The target is an AlpA family phage regulatory protein from Aeromonas: MNQKATRSTYIKGAERLHADPHATADVKPSSPAARSYHFLLIREVLALIPVSKTTWYDGIRKGIYPKGYSLGGRSVAWRSCDIEDLMQKLVGGM

The starting binder is an antibody Fv with heavy and light variable domains: VH: EVQLVQSGAEVKKPGASVKVSCKASGYTFTDSAIHWVRQAPGQGLEWIGGIYPTMSLTFYRRKFQGRVTMTADTSTSTVYMELSSLRSEDTAVYYCARSLRGKLYFDYWGQGTLVTVSS VL: DVQVTQSPSSLSASVGDRVTITCRSSESLEFDPNERMLSWYLHKPGKAPQLLIYEASNRASGVPDRFSGSGSGTDFTLTISSLQPEDFATYYCQQDLRVPFTFGQGTKVEIK

The predicted pose of the binder on its target:
Amino acid sequence: MNQKATRSTYIKGAERLHADPHATADVKPSSPAARSYHFLLIREVLALIPVSKTTWYDGIRKGIYPKGYSLGGRSVAWRSCDIEDLMQKLVGGM
Amino acid sequence: EVQLVQSGAEVKKPGASVKVSCKASGYTFTDSAIHWVRQAPGQGLEWIGGIYPTMSLTFYRRKFQGRVTMTADTSTSTVYMELSSLRSEDTAVYYCARSLRGKLYFDYWGQGTLVTVSS
Amino acid sequence: DVQVTQSPSSLSASVGDRVTITCRSSESLEFDPNERMLSWYLHKPGKAPQLLIYEASNRASGVPDRFSGSGSGTDFTLTISSLQPEDFATYYCQQDLRVPFTFGQGTKVEIK
């Protein structure tokens, strides 16, 4: 068994958070420049950004797509605000 | 128990707008998405779009882009769908439906709101 | 866009019959191995749709075991092993692999 094999849900270099990936990670508005967000799992991200997993992770490596956050173990998630910003950039791509 | 309760039926003229509400209870509102699905008379189900209430992350079917706006009020656990520039073919029953975090199938549905567009 | 197409568009059956409805997708609905982004709903006039099957084969909470789902890739089946009076309805498949989350055109199951 390849114990180093990273499933497509884990991204090397992702920022680590100690929050449950199913929990809402709200940042209170009282913080300067803080944005509210929740975490999206890869299933939800790729439903909204319709590319293959390979394309998604290659895009992260190239700086085209936002990096995910490690939520402990092998769980990786994306902030909804980062996905929203990406969707805004891509909407005009016609 | 999970409930999605929608606002009442609406009668509108062509060119007007309608705003339908969907009040959620019995679960943590911010942990899920709310989608909108409609059924015109004699037709099948048609997905319109959805919203993640935190930050109001929205995503719309291209056909409705520019005419639909979805918003959320987390203090009242309510999602709104506004459809503008109404036409007679927008006559339908409009449903809200929930998907859980990490999932995109619809496990709970509102009772439906009939919107009638006629001159 | 991912297209899903149901067959048949309608059928007539008697109480106790075995009913089979198919759903074909224009592309594979496999997200991960054994993770298939296809659901089935039951819809009666004047009622909200009801989730029956999620991820191709899992019964939703409270759904009787006479309902079963199967299939993979592009071809999926809903089976009702012994039709009951309350099962006369229109059935829809839906893909949720990516937006827009398209429904099949529906299959109306009528009493013979």

The site centres on a target helix carrying Ile42, Arg43, Glu44, Leu46, Ala47 and Leu48. At the start, the heavy chain meets target Glu44 and Leu48, the preceding loop around His38, and Glu84 on another helix. The light chain covers target Arg43 and Ala47 and reaches Pro50 and Lys53.

Binder residues are labelled heavy or light and numbered sequentially along each chain, not by an antibody scheme. All structures and changes in binding described here come from computation, not from laboratory measurement.

## Heavy Thr54Ser

Problem: What follows when heavy Thr54Ser removes a methyl group from CDR-H2?

Solution: The substitution is predicted to strengthen binding, and this mutant becomes the incumbent, the best design so far and the basis for the next. Serine rests against target His38, as threonine did. The binder shifts, giving up some packing on target His38 and Ser36, while heavy Arg101 gains a salt bridge to target Glu44. The benefit may therefore be indirect.

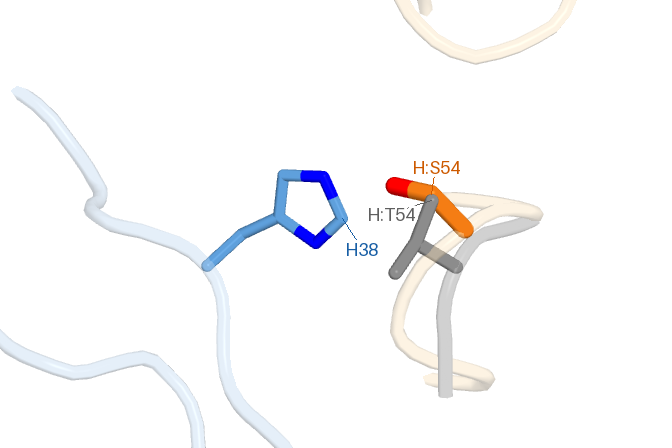
Heavy Thr54Ser beside target His38, with the old binder laid onto the new pose, the old side chain gray, the new one orange and target residues blue. Only one of the repeated predictions is pictured each time, with dashes for its possible hydrogen bonds; the description keeps to bonds found in a majority of the models.

## Light Asp32Tyr

Problem: How does light Asp32Tyr, an aromatic ring in place of an acid in CDR-L1, fare?

Solution: This mutant is predicted to bind far worse, so the incumbent stays. Aspartate forms a salt bridge with target Lys53, whereas tyrosine only lies against it in a shifted pose. Losing the charge pair is the likely cost.

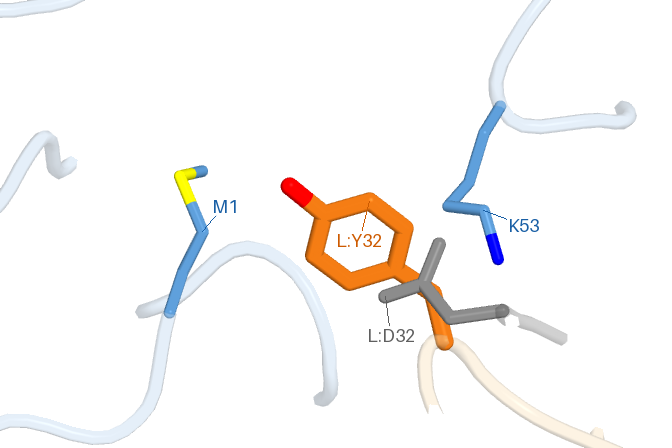
Light Asp32Tyr with target Met1 and Lys53.

## Light Leu97Phe

Problem: What does the larger hydrophobic side chain of light Leu97Phe do in CDR-L3?

Solution: It is predicted to weaken binding greatly, and leucine is kept. The backbone hydrogen bonds from light residues 96 and 97 to target Arg43 both disappear, and phenylalanine only grazes target Leu46 and Ala47. Target Arg43 pairs with light Glu35 and Glu55 instead, but these salt bridges apparently cannot replace the backbone's grip.

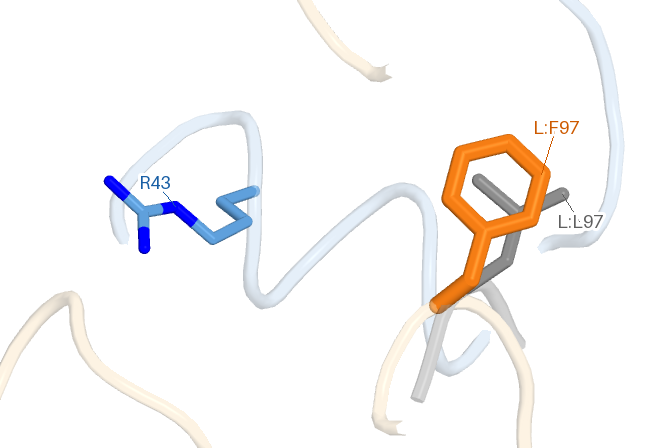
Light Leu97Phe with target Arg43.

## Heavy Met55Phe

Problem: Heavy Met55Phe trades a flexible side chain in CDR-H2 for a rigid ring. What is the effect?

Solution: Predicted binding is about the same, and the incumbent stands. Both side chains sit against target His38, Leu40 and Ser80. The pose moves and heavy Tyr52 loses its hold on target Leu40 and Glu44, with no evident net cost.

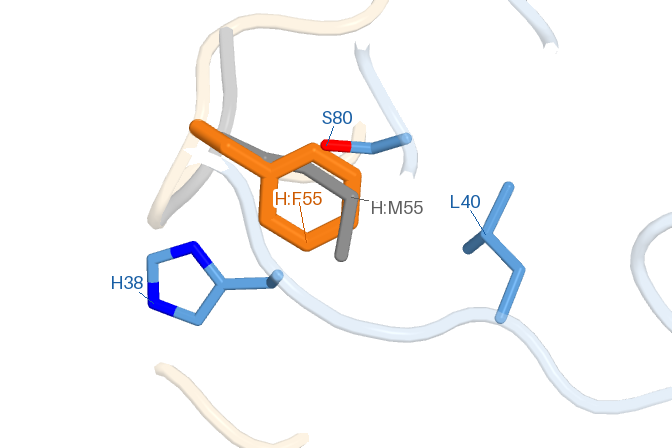
Heavy Met55Phe near target His38, Leu40 and Ser80, with the old binder laid onto the new pose.

## Heavy Leu100Asp

Problem: What happens when heavy Leu100Asp puts a negative charge into CDR-H3?

Solution: The mutant is predicted to bind worse and is set aside. Leucine only brushes target Glu44, and aspartate has no stable partner on the target. As the pose shifts, the salt bridge from heavy Arg101 to target Glu44 and the bond from light Asp96 to target Arg43 are lost. Leucine may matter by shaping its loop.

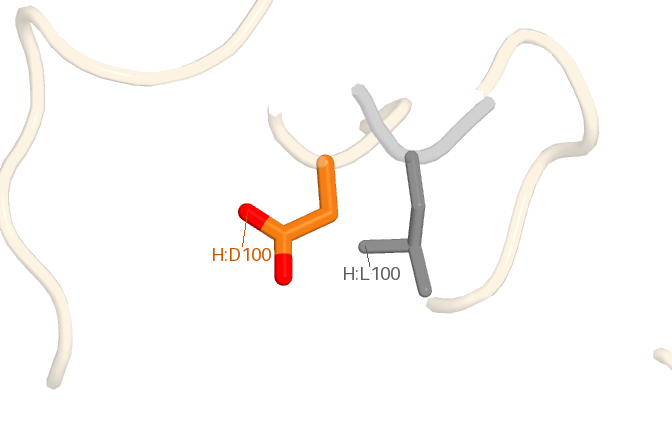
Heavy Leu100Asp, with no target residue near enough to draw.

## Heavy Arg101Leu

Problem: How does the design respond when heavy Arg101Leu removes a positive charge from CDR-H3?

Solution: Binding is predicted to weaken sharply, so arginine remains. In the incumbent it donates a hydrogen bond to the backbone of target Phe39 and pairs with target Glu44. A leucine side chain can do neither, which may explain the loss, but the mutant cannot be placed reliably enough to read its contacts.

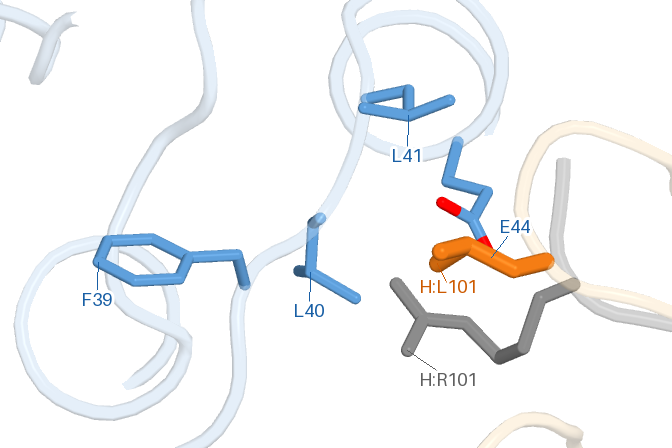
Heavy Arg101Leu with target Phe39, Leu40, Leu41 and Glu44.

## Light Phe31Lys

Problem: Light Phe31Lys replaces a CDR-L1 ring with a charged chain. How does it compare?

Solution: It is predicted to bind much worse than the incumbent and is dropped. Phenylalanine nestles among target Ile42, Arg43, Leu46 and Lys53. The mutant's pose is uncertain, but lysine plausibly suits neither the hydrophobic residues nor the positive charges there.

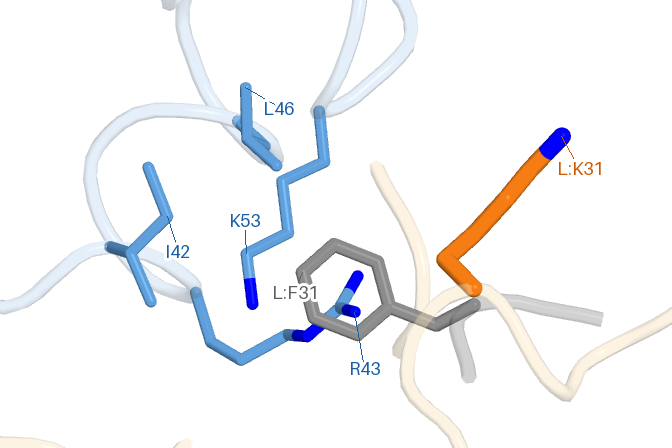
Light Phe31Lys with target Ile42, Arg43, Leu46 and Lys53.

## Heavy Leu57Met

Problem: What comes of heavy Leu57Met, which gives CDR-H2 a longer, unbranched side chain?

Solution: The mutant is predicted to bind better and becomes the incumbent. Leucine touches target Leu40, Glu84 and Met87. Methionine gives up target Met87 but adds His38, Ser80 and Ile83, suggesting that its flexibility helps it fit between the target's loop and helix. The gain comes even though heavy Arg101 loses its salt bridge to target Glu44.

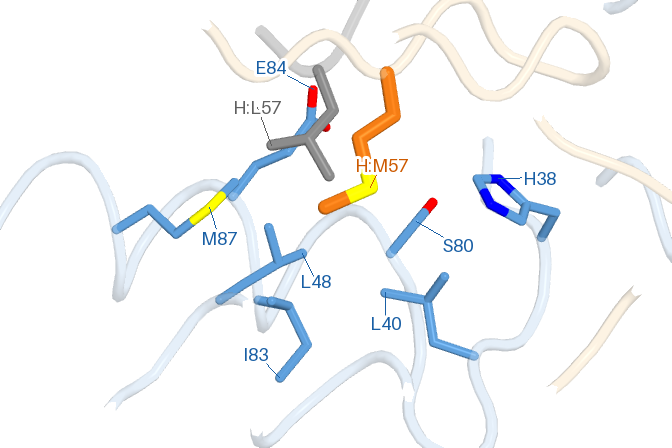
Heavy Leu57Met among target His38, Leu40, Ser80, Ile83, Glu84 and Met87.

## Heavy Arg101Lys

Problem: What does heavy Arg101Lys, one basic residue for another in CDR-H3, change?

Solution: Predicted binding is essentially unchanged, and the incumbent keeps arginine. Lysine makes the same hydrogen bond to the backbone of target Phe39, so either long, positively charged donor seems to serve.

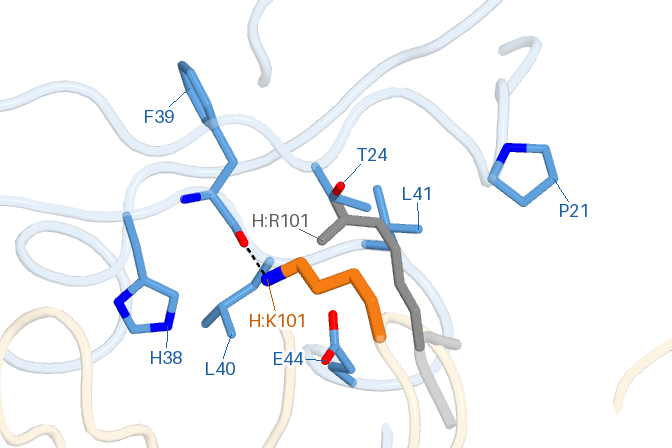
Heavy Arg101Lys with target residues including His38, Phe39 and Glu44.

## Heavy Arg101Leu in a new background

Problem: With heavy Met57 now in place, how does heavy Arg101Leu fare?

Solution: It is predicted to weaken binding, less severely than before, and is not kept. Leucine leans on target Leu41 but forfeits the hydrogen bond to target Phe39. The penalty may be smaller because this incumbent has no salt bridge here to lose.

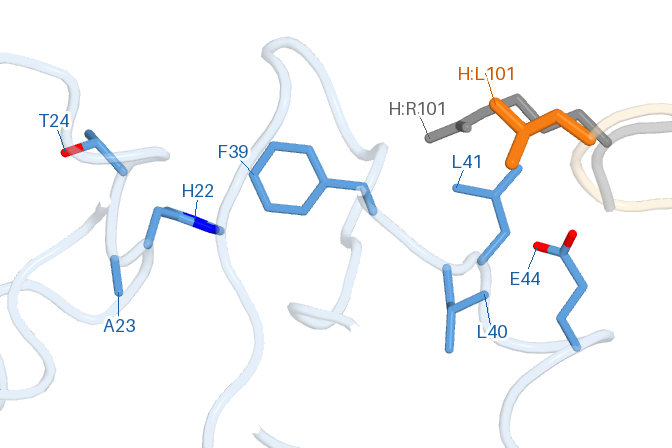
Heavy Arg101Leu with target residues including Phe39, Leu41 and Glu44.

## Heavy Leu100Tyr

Problem: What is the result of heavy Leu100Tyr, which brings a bulky ring into CDR-H3?

Solution: Worse binding is predicted, and the incumbent holds. Leucine's faint contact with target Glu44 gives way to an equally faint one with target Thr6. Nearby, hydrogen bonds from heavy Arg101 to target Phe39 and from heavy Gly102 to target Glu44 break. As with aspartate, the harm seems to pass through neighbouring residues.

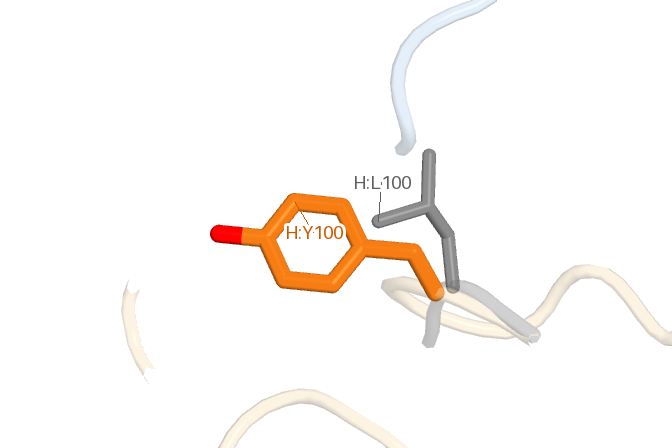
Heavy Leu100Tyr, with the old binder laid onto the new pose and no target residue near enough to draw.

## Heavy Met55Thr

Problem: Heavy Met55Thr makes a CDR-H2 side chain short and polar. What follows?

Solution: The substitution is predicted to strengthen binding and is carried into a new incumbent. Methionine by now lies against target Asp26, Ser36 and Tyr37. Threonine keeps target Tyr37 and both touches and hydrogen-bonds to target His38. That polar match may outweigh the losses elsewhere, which include the bond from heavy Arg101 to target Phe39 and the contact of heavy Met57 with target Ile83.

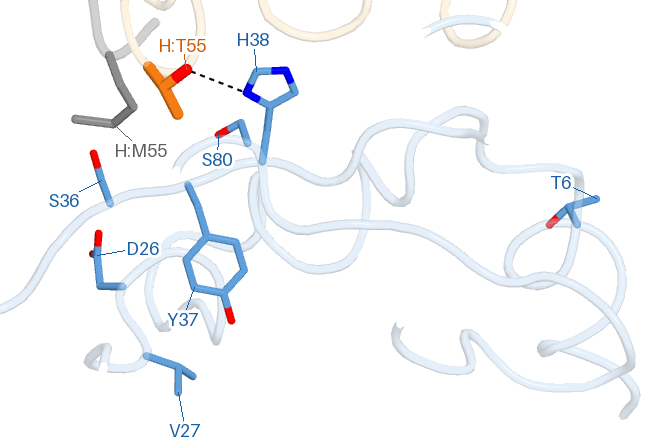
Heavy Met55Thr with target residues including Asp26, Ser36, Tyr37 and His38.

## Heavy Tyr52Lys

Problem: How does a positive charge in CDR-H2, from heavy Tyr52Lys, affect the design?

Solution: The mutant is predicted to bind far worse, so tyrosine stays. Its ring covers target His38, Leu40 and Glu44, and it hydrogen-bonds to that glutamate. Lysine still touches target His38 and forms a salt bridge with Glu44, but loses the remaining packing. A charge pair appears to be a poor exchange for the ring.

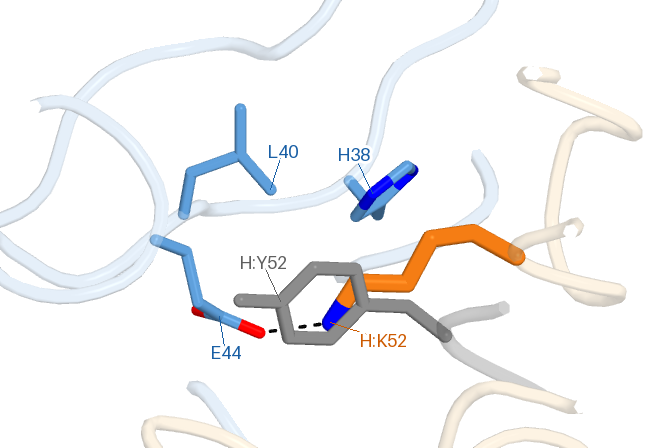
Heavy Tyr52Lys with target His38, Leu40 and Glu44.

## Heavy Ser54Ala

Problem: What happens when heavy Ser54Ala takes a hydroxyl out of CDR-H2?

Solution: Little changes in predicted binding, and serine is retained. Serine now only skims target His38, while alanine settles against target His38 and Tyr10 in a shifted pose. The hydroxyl looks dispensable.

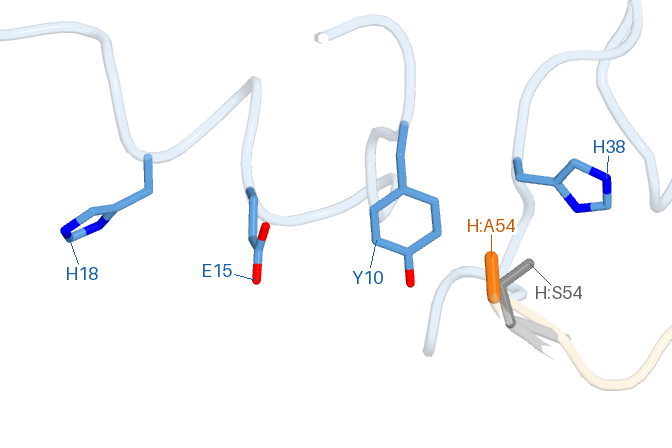
Heavy Ser54Ala with target Tyr10, Glu15, His18 and His38.

## Light Asp32Glu

Problem: Light Asp32Glu lengthens an acid in CDR-L1. How does that play out?

Solution: The mutant is predicted to bind about as well as the incumbent, which stays. Glutamate preserves the salt bridge to target Lys53 and also rests against it. Taken with the tyrosine result, this suggests that charge matters here more than length.

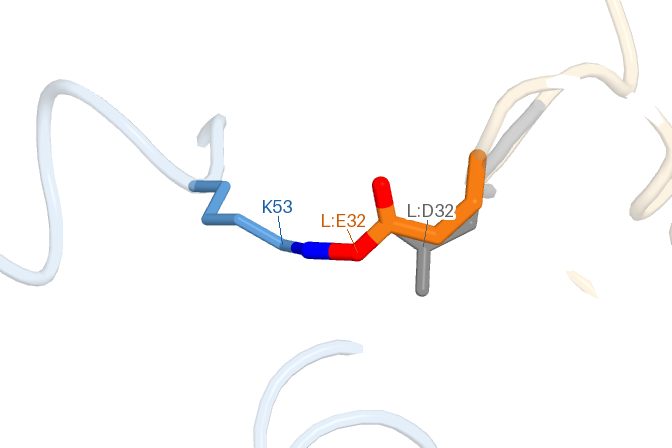
Light Asp32Glu with target Lys53.

## Heavy Ser54Gln

Problem: What does a longer polar side chain, from heavy Ser54Gln, do in CDR-H2?

Solution: Predicted binding stays level, and the incumbent is unchanged. Glutamine makes fuller contact with target His38 than serine does, without apparent benefit. Since serine, alanine and glutamine all serve, threonine's earlier disadvantage may reflect branching near the backbone rather than size.

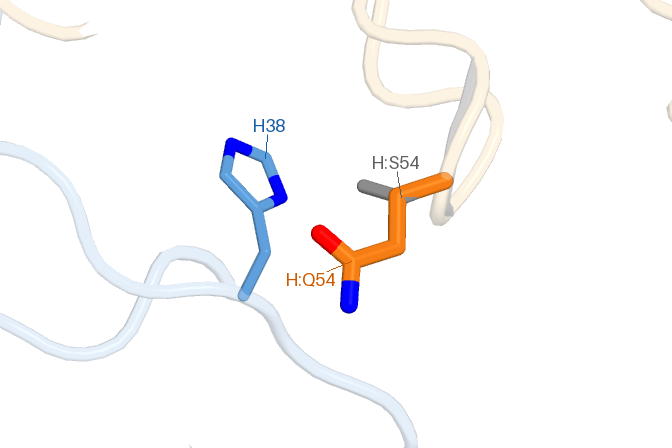
Heavy Ser54Gln beside target His38, with the old binder laid onto the new pose.

## Heavy Thr55Phe

Problem: How does heavy Thr55Phe, a ring in place of this CDR-H2 threonine, compare?

Solution: It is predicted to weaken binding, and threonine is kept. Phenylalanine contacts target His38, Leu40 and Ser80 but lacks the hydrogen bond to His38. Heavy Tyr52 again loses contacts, including its bond to target Glu44, suggesting that the rings compete for one surface. Renewed bonds from heavy Arg101 to target Phe39 and Glu44 apparently do not compensate.

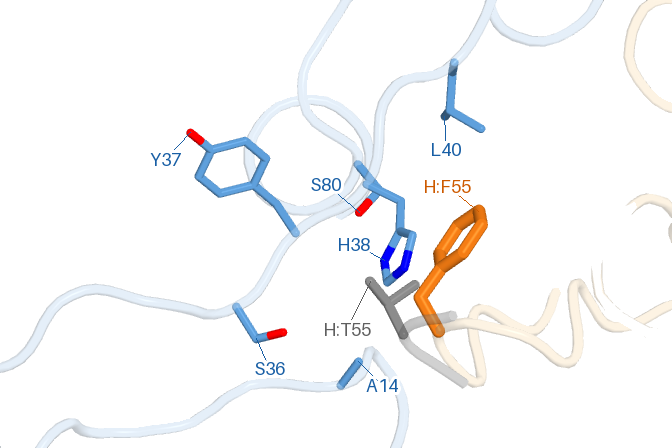
Heavy Thr55Phe with target residues including Tyr37, His38, Leu40 and Ser80.

## Light Arg98Val

Problem: What is the effect of light Arg98Val, which makes a CDR-L3 side chain small and neutral?

Solution: No appreciable change in binding is predicted, so the incumbent remains. Arginine lies against target Ala47 and Pro50, while valine touches only Pro50, and light Val99 loses target Leu48. The arginine has no salt bridge to the target, which may be why its charge is expendable.

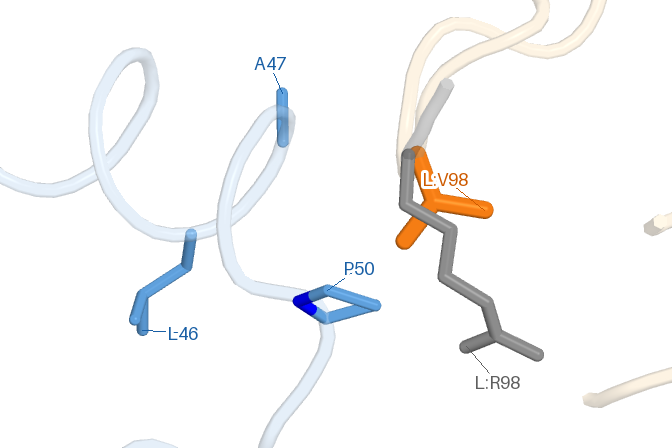
Light Arg98Val with target Leu46, Ala47 and Pro50.

## What the target wants

The best design carries heavy Thr54Ser + Met55Thr + Leu57Met and is predicted to bind far better than the start, with a confidently modelled interface: VH: EVQLVQSGAEVKKPGASVKVSCKASGYTFTDSAIHWVRQAPGQGLEWIGGIYPSTSMTFYRRKFQGRVTMTADTSTSTVYMELSSLRSEDTAVYYCARSLRGKLYFDYWGQGTLVTVSS VL: DVQVTQSPSSLSASVGDRVTITCRSSESLEFDPNERMLSWYLHKPGKAPQLLIYEASNRASGVPDRFSGSGSGTDFTLTISSLQPEDFATYYCQQDLRVPFTFGQGTKVEIK

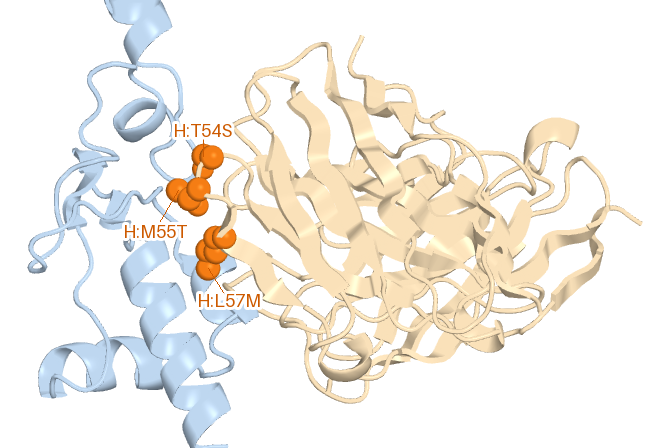
The whole final complex, with the target pale blue, the binder pale orange and the side chains that differ from the start as orange spheres.

On the light chain, the predictions favor phenylalanine at 31 against target Ile42 and Leu46, and an acid of either length at 32 for target Lys53. They also favor leucine at light 97, where the CDR-L3 backbone holds target Arg43. Light 98 accepts arginine or valine.

On the heavy chain, they favor tyrosine at 52 for target His38, Leu40 and Glu44, a small hydrogen-bonding residue such as threonine at 55 for target His38, and flexible methionine at 57 between target Leu40 and Glu84. Heavy 54 tolerates serine, alanine or glutamine. Heavy 100 does best as leucine despite scant contact. Heavy 101 prefers arginine or lysine to leucine where tested, although its bonds to the target are absent from the final model.

The predictions argue against replacing the rings at light 31 and heavy 52 with lysine, giving up the acid at light 32, placing an acid at heavy 100, or adding rings at light 97, heavy 55 or heavy 100. A new salt bridge or a larger side chain seems to offer little here when it costs close packing or established hydrogen bonds.